# Minibinder contacts with a LOB domain-containing protein

The surface covered by the binder was a helical face of a LOB domain-containing protein from lamiids. It ran from a patch of aromatic and charged side chains to a long, largely hydrophobic strip with acidic residues near its end. The 77-residue minibinder lay across it using its first and third helices. All structures and outcomes described here were computed rather than measured, and real binding may differ.

Target sequence: MDSSSSSTYSSPCAACKFLRRKCLPGCIFAPYFPPEEPQKFANVHKIFGASNVSKLLKELLPDQREDAVCSLAYEAEARVRDPVYGCIGAISYLQRQVDRLEKELDAANTDLMIQAATTASKDVFKRRTAGPFNRI

Starting binder sequence: MSSELKALKELIKEAKELMKELEEIVKKLPPDEADRKAEELMAKFFNEAASKGLSPYIPLFARTFKSFILYVKLKNN

Co-folded model of the target and the binder:
Amino acid sequence: MDSSSSSTYSSPCAACKFLRRKCLPGCIFAPYFPPEEPQKFANVHKIFGASNVSKLLKELLPDQREDAVCSLAYEAEARVRDPVYGCIGAISYLQRQVDRLEKELDAANTDLMIQAATTASKDVFKRRTAGPFNRI
Amino acid sequence: MSSELKALKELIKEAKELMKELEEIVKKLPPDEADRKAEELMAKFFNEAASKGLSPYIPLFARTFKSFILYVKLKNN
């Protein structure tokens, strides 16, 4: 009836669960994609593909793999949210914010210069007394 | 405040130039040499950011550079 309950296979890792395959001992994904984090693998699979990730992890020394998975998951999550730029988009966003703030500062400085010129013009106008104003 | 914006603007420019260099390093050098040089260049960048009082931005740049390197490696394979 329920053959999975009589098996020694308790929980496939998130990758094997997603790929609908048996999670065997020595699975390259199992240490880094726990079943408690299904979205982590789903994102990485969508952006990079399981075959590419498996190939990368096999080329890395075991002590390098966890950081590599962290970086792949970071990029994958970013590209789900921003398909064009991924995590590079954070740099572009920061650049746009700096450009916006510069424009606001330039505008504020221009307003101060205009206010100073208007004040000087207003003082000259007062000294010419309450006669007709001579602009338009 | 405008000196902080100027420093951050220059740091962003340097970050974009560094990413171009990181891409070339990953594409052109043997993997061990590419990793060593990339870490050296990133460390130099982070030290500069800290000296300019821009330490709060270092985690953003660090993850971005590392993730970009891996993206380039995977797309070139």
């Amino acid at each position: 009836m329920d053959s999975s309950s009589s098996s020694t296979y308790s929980s496939p890792c998130a990758a094997c669960k997603f790929l609908r395959r048996k999670c065997l001992p020595g699975c390259i994904f199992a240490p880094y994609f726990p079943p408690e984090e299904p979205q982590k693998f789903a994102n990485v699979h969508k952006i990079f593909g399981a075959s590419n990730v498996s190939k990368l992890l096999k080329e890395l020394l075991p002590d390098q793999r966890e950081d590599a998975v962290c970086s792949l998951a970071y990029e994958a999550e970013a590209r789900v949210r921003d398909p064009v730029y991924g995590c590079i988009g954070a740099i572009s966003y920061l650049q746009r914010q700096v450009d916006r703030l510069e424009k606001e500062l330039d505008a504020a400085n221009t307003d101060l210069m205009i206010q100073a010129a208007t004040t000087a013009s207003k003082d000259v106008f007062k000294r010419r007394t309450a006669g007709p104003f001579n602009r338009i | 405040m405008s000196s902080e914006l100027k420093a951050l603007k220059e740091l962003i420019k340097e970050a974009k130039e560094l990413m171009k260099e990181l891409e070339e390093i990953v594409k052109k050098l043997p993997p061990d040499e590419a990793d060593r040089k990339a870490e050296e260049l990133m460390a130099k960048f982070f030290n500069e950011a800290a000296s300019k009082g821009l330490s709060p931005y270092i985690p953003l740049f660090a993850r971005t550079f590392k993730s970009f390197i891996l993206y380039v490696k995977l797309k070139n394979n």

Each variant was made by editing the working design, the best binder so far, and was compared with it.

## The hydrophobic strip and its acidic end

The first edit was methionine 19 to leucine, at a first-helix position touching the target's Ile88. With this edit in the binder, predicted affinity rose, and the variant became the working design. Leu19 kept that contact, while the binder's Met1 gained the target's Glu102 and its Leu5 gained the target's Val98. The less flexible leucine may have settled the helix along the strip.

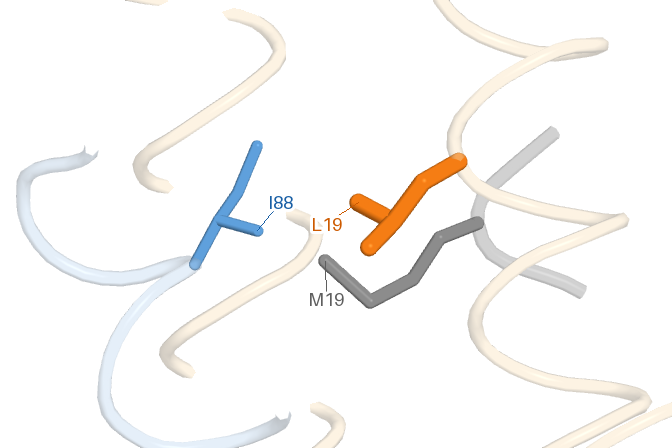
Methionine 19 to leucine, with the old side chain gray, the new one orange and the target's Ile88 blue. Only one of the repeated predictions is pictured each time, with dashes for its possible hydrogen bonds; some don't hold up in repeat predictions, and the text doesn't count them.

Lysine 9 to phenylalanine replaced a residue that lay against the target's Val98 and formed a salt bridge with its Glu102. The predicted result was poorer binding. Phe9 retained only Val98, and the binder's Leu8 lost the target's Leu94. A hydrophobic ring apparently could not compensate for the lost charge pair.

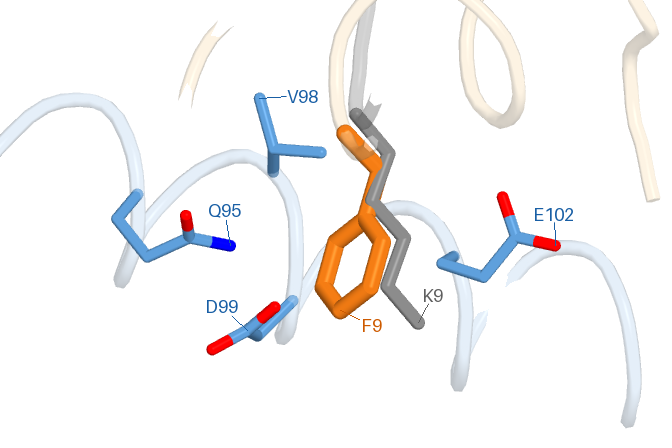
Lysine 9 to phenylalanine, beside the target's Gln95, Val98, Asp99 and Glu102.

## Beneath the third helix

Serine 67 to histidine altered a residue hydrogen-bonded to the backbone of the target's Ser71. If tested, this variant would be expected to fall far behind the working design. The binder could no longer be placed reliably, perhaps because a ring did not fit so near the target's backbone.

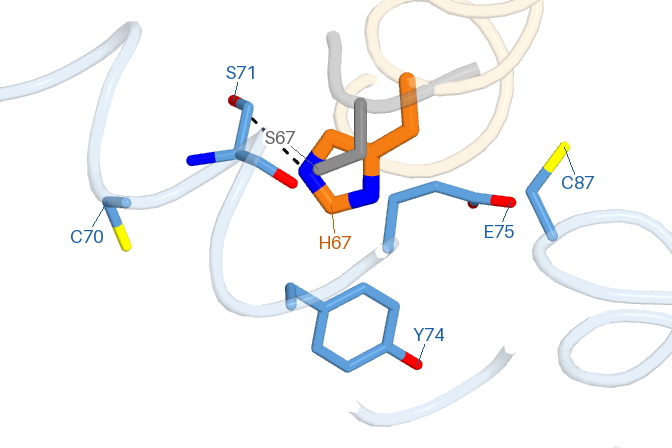
Serine 67 to histidine, among the target's Cys70, Ser71, Tyr74, Glu75 and Cys87.

Phenylalanine 61 to proline removed a ring resting on the target's Ile91. Predicted affinity went down. The binder adopted a different pose, with Pro61 against the target's Val84 and Tyr93. Proline lacks the backbone hydrogen used in helical bonding, so distortion may have compounded the lost packing.

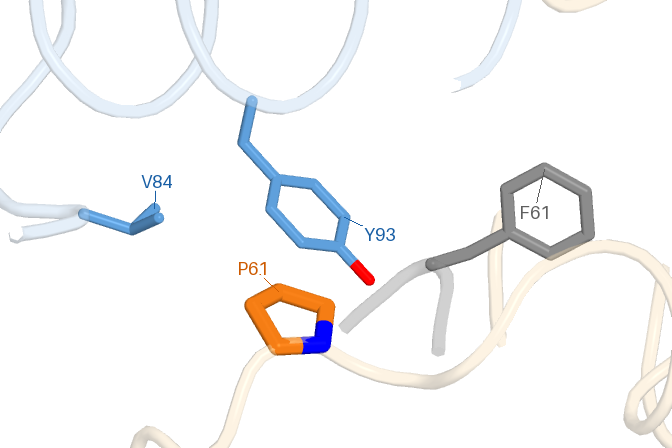
Phenylalanine 61 to proline, with the old binder laid onto the new pose beside the target's Val84 and Tyr93.

Tyrosine 71 to lysine changed a residue that touched the target's Phe48, Glu75 and Arg79 and hydrogen-bonded to that arginine. The edit greatly hurt modelled binding. No dependable bound arrangement emerged, suggesting that this patch needed a broad ring, and that a positive charge may have sat poorly beside Arg79.

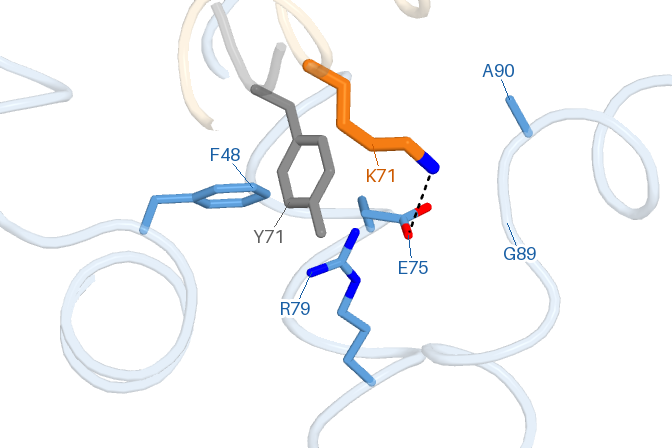
Tyrosine 71 to lysine, with the target's Phe48, Glu75, Arg79, Gly89 and Ala90.

Tyrosine 71 to tryptophan exchanged the same ring, with the same partners, for a larger one. Against the working design, this variant was predicted to be the stronger binder, and it was carried forward. Trp71 kept the target's Phe48, Glu75 and Arg79 and also reached its Ile47. Broader packing seemingly outweighed losing both the hydrogen bond and the contact between the binder's Met1 and the target's Glu102.

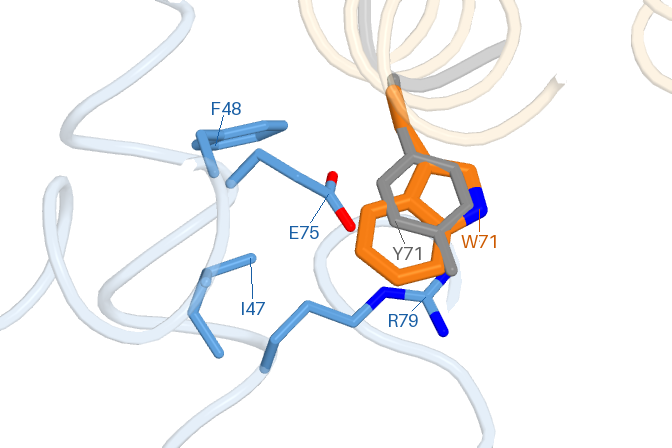
Tyrosine 71 to tryptophan, beside the target's Ile47, Phe48, Glu75 and Arg79.

Serine 67 to aspartate and leucine 74 to glycine came together, replacing residues that touched the target's Ser71 and Phe48, respectively. When both entered the binder, predicted affinity fell sharply, and the complex became uncertain. Burying a charge, removing hydrophobic surface or loosening the helix with glycine could each have contributed.

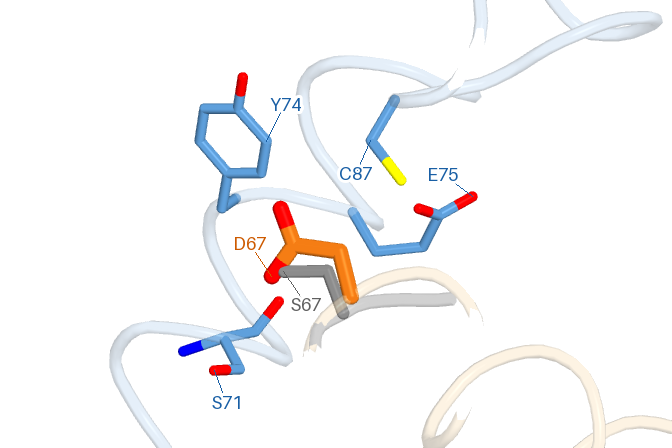
Serine 67 to aspartate, with the variant laid onto the earlier pose beside the target's Ser71, Tyr74, Glu75 and Cys87.

## The rim and centre of the interface

Serine 2 to proline changed the start of the first helix, which only grazed the target's Leu105. On balance, predicted binding was essentially unaffected, and the edit was not kept. Pro2 lay more fully against Leu105. Helices often tolerate proline in their first turn, but this peripheral contact apparently added little.

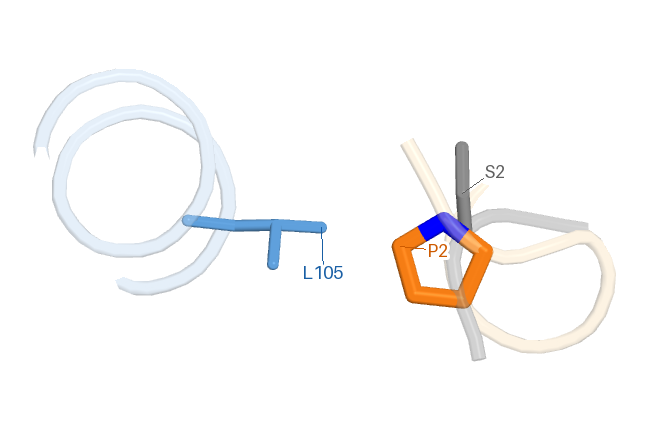
Serine 2 to proline, beside the target's Leu105.

Isoleucine 12 to methionine was paired with serine 67 to methionine. The isoleucine had touched the target's Leu94 and Gln95, and the serine its Ser71. In a test, this variant would be expected to trail the working design badly. Its placement was unreliable. Crowding at binder position 67 would fit the earlier replacements there, although a contribution from Met12 could not be excluded.

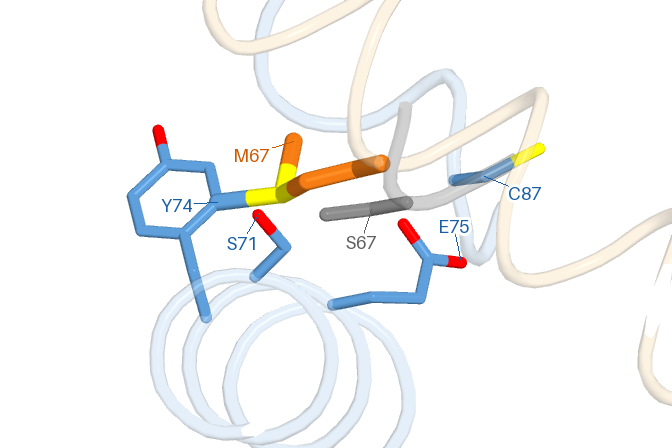
Serine 67 to methionine, among the target's Ser71, Tyr74, Glu75 and Cys87.

Lysine 16 to leucine replaced a first-helix residue that leaned on the target's Ile91 and hydrogen-bonded to its Gln95. Predicted affinity stayed about the same, and lysine was retained. Leu16 touched Ile91 without the hydrogen bond, so greater hydrophobicity may have offset a small polar loss.

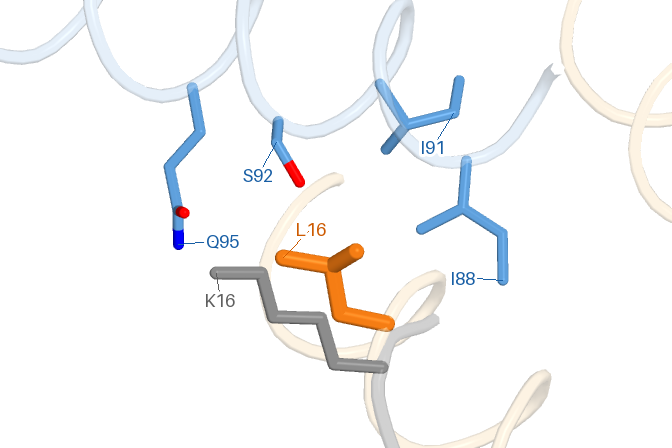
Lysine 16 to leucine, near the target's Ile88, Ile91, Ser92 and Gln95.

Leucine 8 to aspartate altered a side chain lying against the target's Leu94 and Val98. This edit hurt computed binding. Asp8 only brushed Val98, as might be expected of a short, charged residue facing nonpolar surface. Farther away, the binder's Lys75 lost its hydrogen bond to the backbone of the target's Ile47.

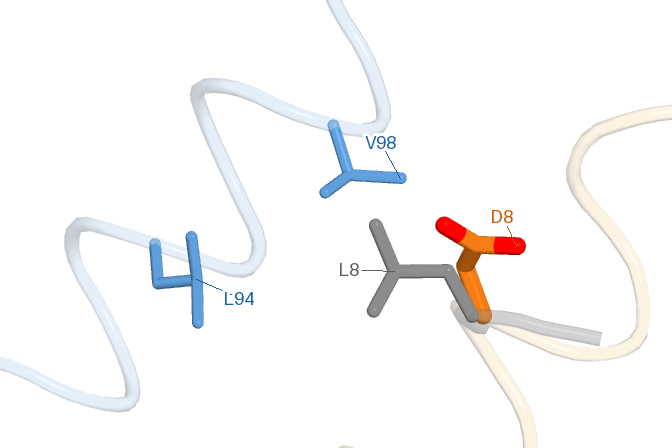
Leucine 8 to aspartate, opposite the target's Leu94 and Val98.

Arginine 63 to histidine changed a third-helix residue that held the target's Asp67 through a salt bridge and a backbone hydrogen bond, hydrogen-bonded to its Ser71, and touched its Cys70 and Tyr74. Relative to the working design, the variant was predicted to be a much weaker binder. His63 kept only Tyr74, and the binder's Lys66 also lost its salt bridge to Asp67. Shorter and mostly neutral, histidine probably could not sustain this network.

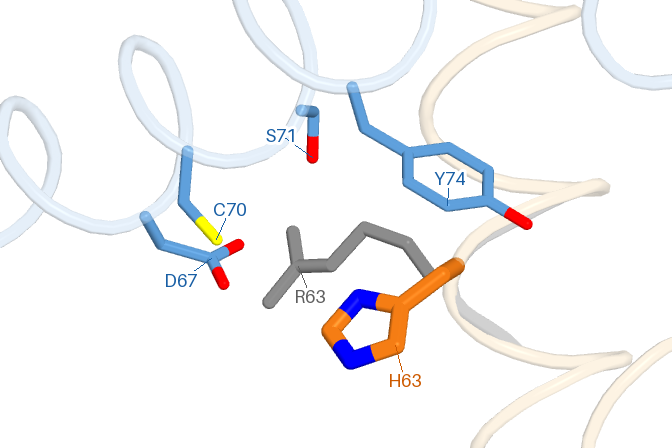
Arginine 63 to histidine, beside the target's Asp67, Cys70, Ser71 and Tyr74.

## Nonpolar contacts along both helices

Leucine 60 to phenylalanine accompanied phenylalanine 68 to histidine in the third helix. The leucine had skimmed the target's Tyr74, Ala90 and Leu94, while the phenylalanine rested on its Ile88. With both edits in place, predicted affinity rose, and both joined the working design. Phe60 settled against the target's Ala90, Ile91 and Leu94, His68 kept Ile88, and the binder's Arg63 gained packing against the target's Ser71. Better filling by Phe60 was a plausible cause, but neither edit was examined alone.

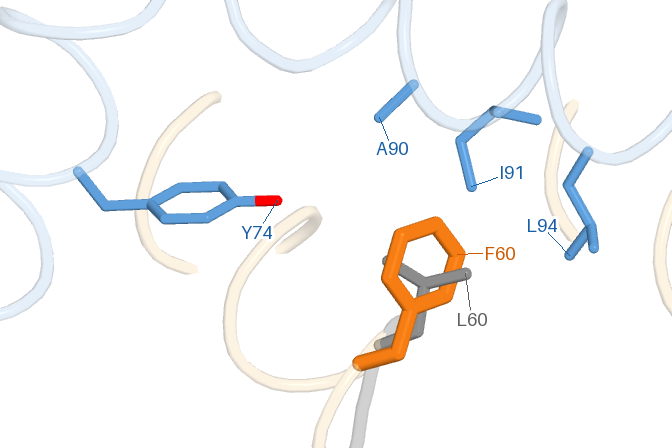
Leucine 60 to phenylalanine, among the target's Tyr74, Ala90, Ile91 and Leu94.

Leucine 5 to glutamate was combined with lysine 16 to glutamate. The leucine had contacted the target's Val98, Leu101 and Glu102, and the lysine its Ile91 and Gln95. The net prediction was poorer binding. Glu5 scarcely reached those partners, Glu16 kept only Ile91, and the binder's Leu70 lost the target's Leu56. Reduced packing and repulsion from Glu102 were possible causes, though the edits' effects could not be separated.

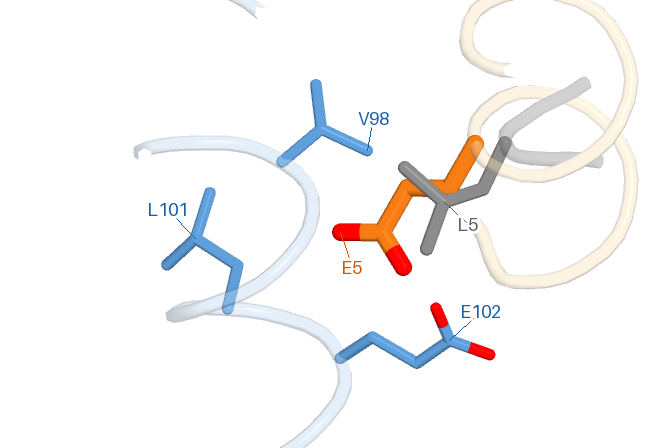
Leucine 5 to glutamate, facing the target's Val98, Leu101 and Glu102.

Tryptophan 71 to glutamine removed the ring spanning the target's Ile47, Phe48, Glu75 and Arg79. If tested, the variant would be expected to come out far behind the working design. Gln71 retained only Phe48 and Glu75. A new hydrogen bond from the binder's Thr64 to the target's Tyr74 apparently could not replace the aromatic packing.

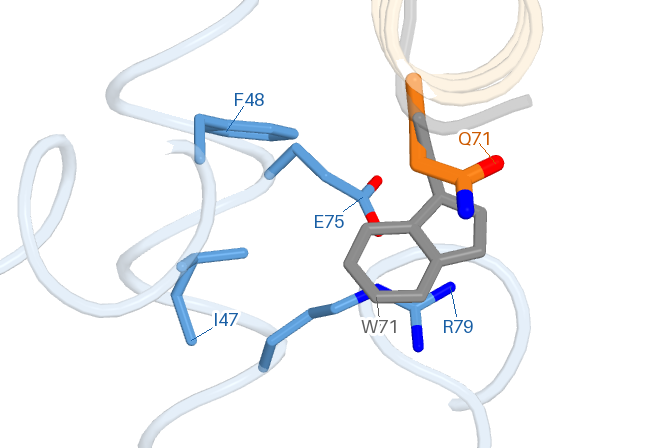
Tryptophan 71 to glutamine, beside the target's Ile47, Phe48, Glu75 and Arg79.

Histidine 68 to lysine replaced the ring lying on the target's Ile88. Predicted affinity dropped steeply, and no trustworthy complex was obtained. Since phenylalanine and histidine had both been accommodated, the site may have preferred a largely neutral ring to a flexible, charged chain.

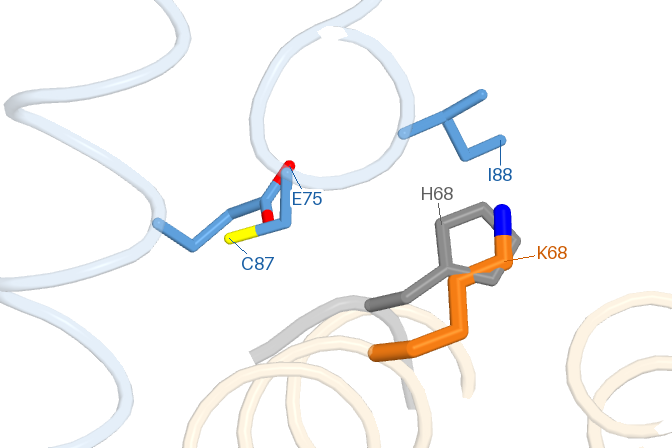
Histidine 68 to lysine, near the target's Glu75, Cys87 and Ile88.

Threonine 64 to valine altered a third-helix residue touching the target's Cys87 and Ile91. The edit helped modelled binding and was carried forward. Val64 added the target's Tyr74, and the binder's Ser67 reached Cys87, although the binder's Leu5 lost the target's Val98. Exchanging a hydroxyl for a methyl probably suited these nonpolar surroundings while preserving the side chain's shape.

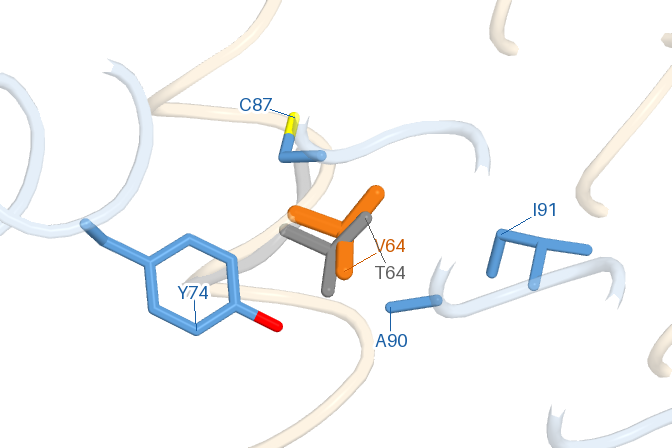
Threonine 64 to valine, among the target's Tyr74, Cys87, Ala90 and Ile91.

Leucine 5 to valine shortened a side chain resting on the target's Leu101 and Glu102. Compared with the working design, the variant was predicted to bind about equally well, and leucine remained. Val5 kept Glu102 and traded Leu101 for the target's Leu105, apparently an even exchange.

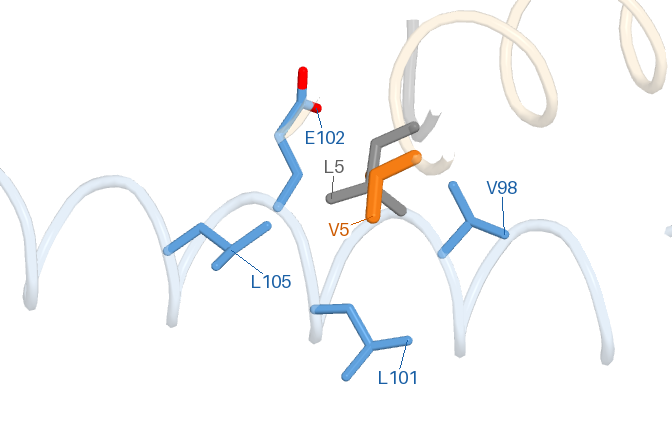
Leucine 5 to valine, beside the target's Val98, Leu101, Glu102 and Leu105.

## The interface as a whole

The best design combined methionine 19 to leucine, leucine 60 to phenylalanine, threonine 64 to valine, phenylalanine 68 to histidine and tyrosine 71 to tryptophan. It was predicted to bind far better than the starting design, through a confidently modelled interface.

Final binder sequence: MSSELKALKELIKEAKELLKELEEIVKKLPPDEADRKAEELMAKFFNEAASKGLSPYIPFFARVFKSHILWVKLKNN

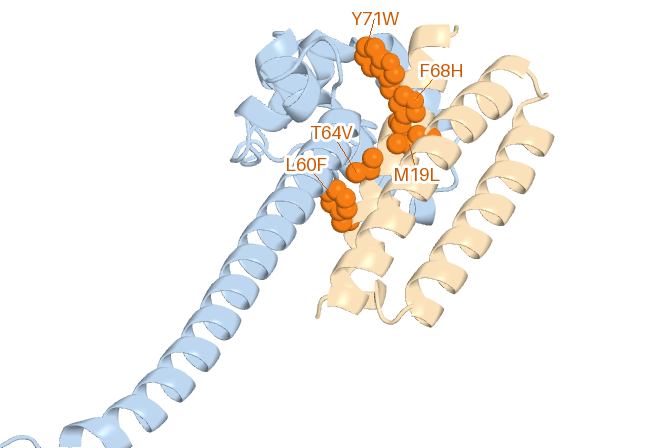
The final complex, with the target pale blue, the binder pale orange and side chains differing from the start as orange spheres.

The predictions favored a binder anchored by its third helix. That meant a large aromatic residue at position 71 against the target's Ile47 and Phe48, arginine at 63 for the target's Asp67, and a small serine at 67 against the target's backbone. They also favored valine at 64 and, as a pair, phenylalanine at 60 with histidine at 68. On the binder's first helix, the preferred pattern was leucine at 19, nonpolar side chains at 5, 8 and 12 along the strip, and lysine at 9 opposite the target's Glu102. Binder positions 2, 5 and 16 tolerated the nonpolar replacements tried.

The predictions argued against enlarging the binder's Ser67, shortening its Arg63, or removing its rings at 68 and 71. They also disfavored proline within the third helix and acidic side chains facing the target's hydrophobic strip.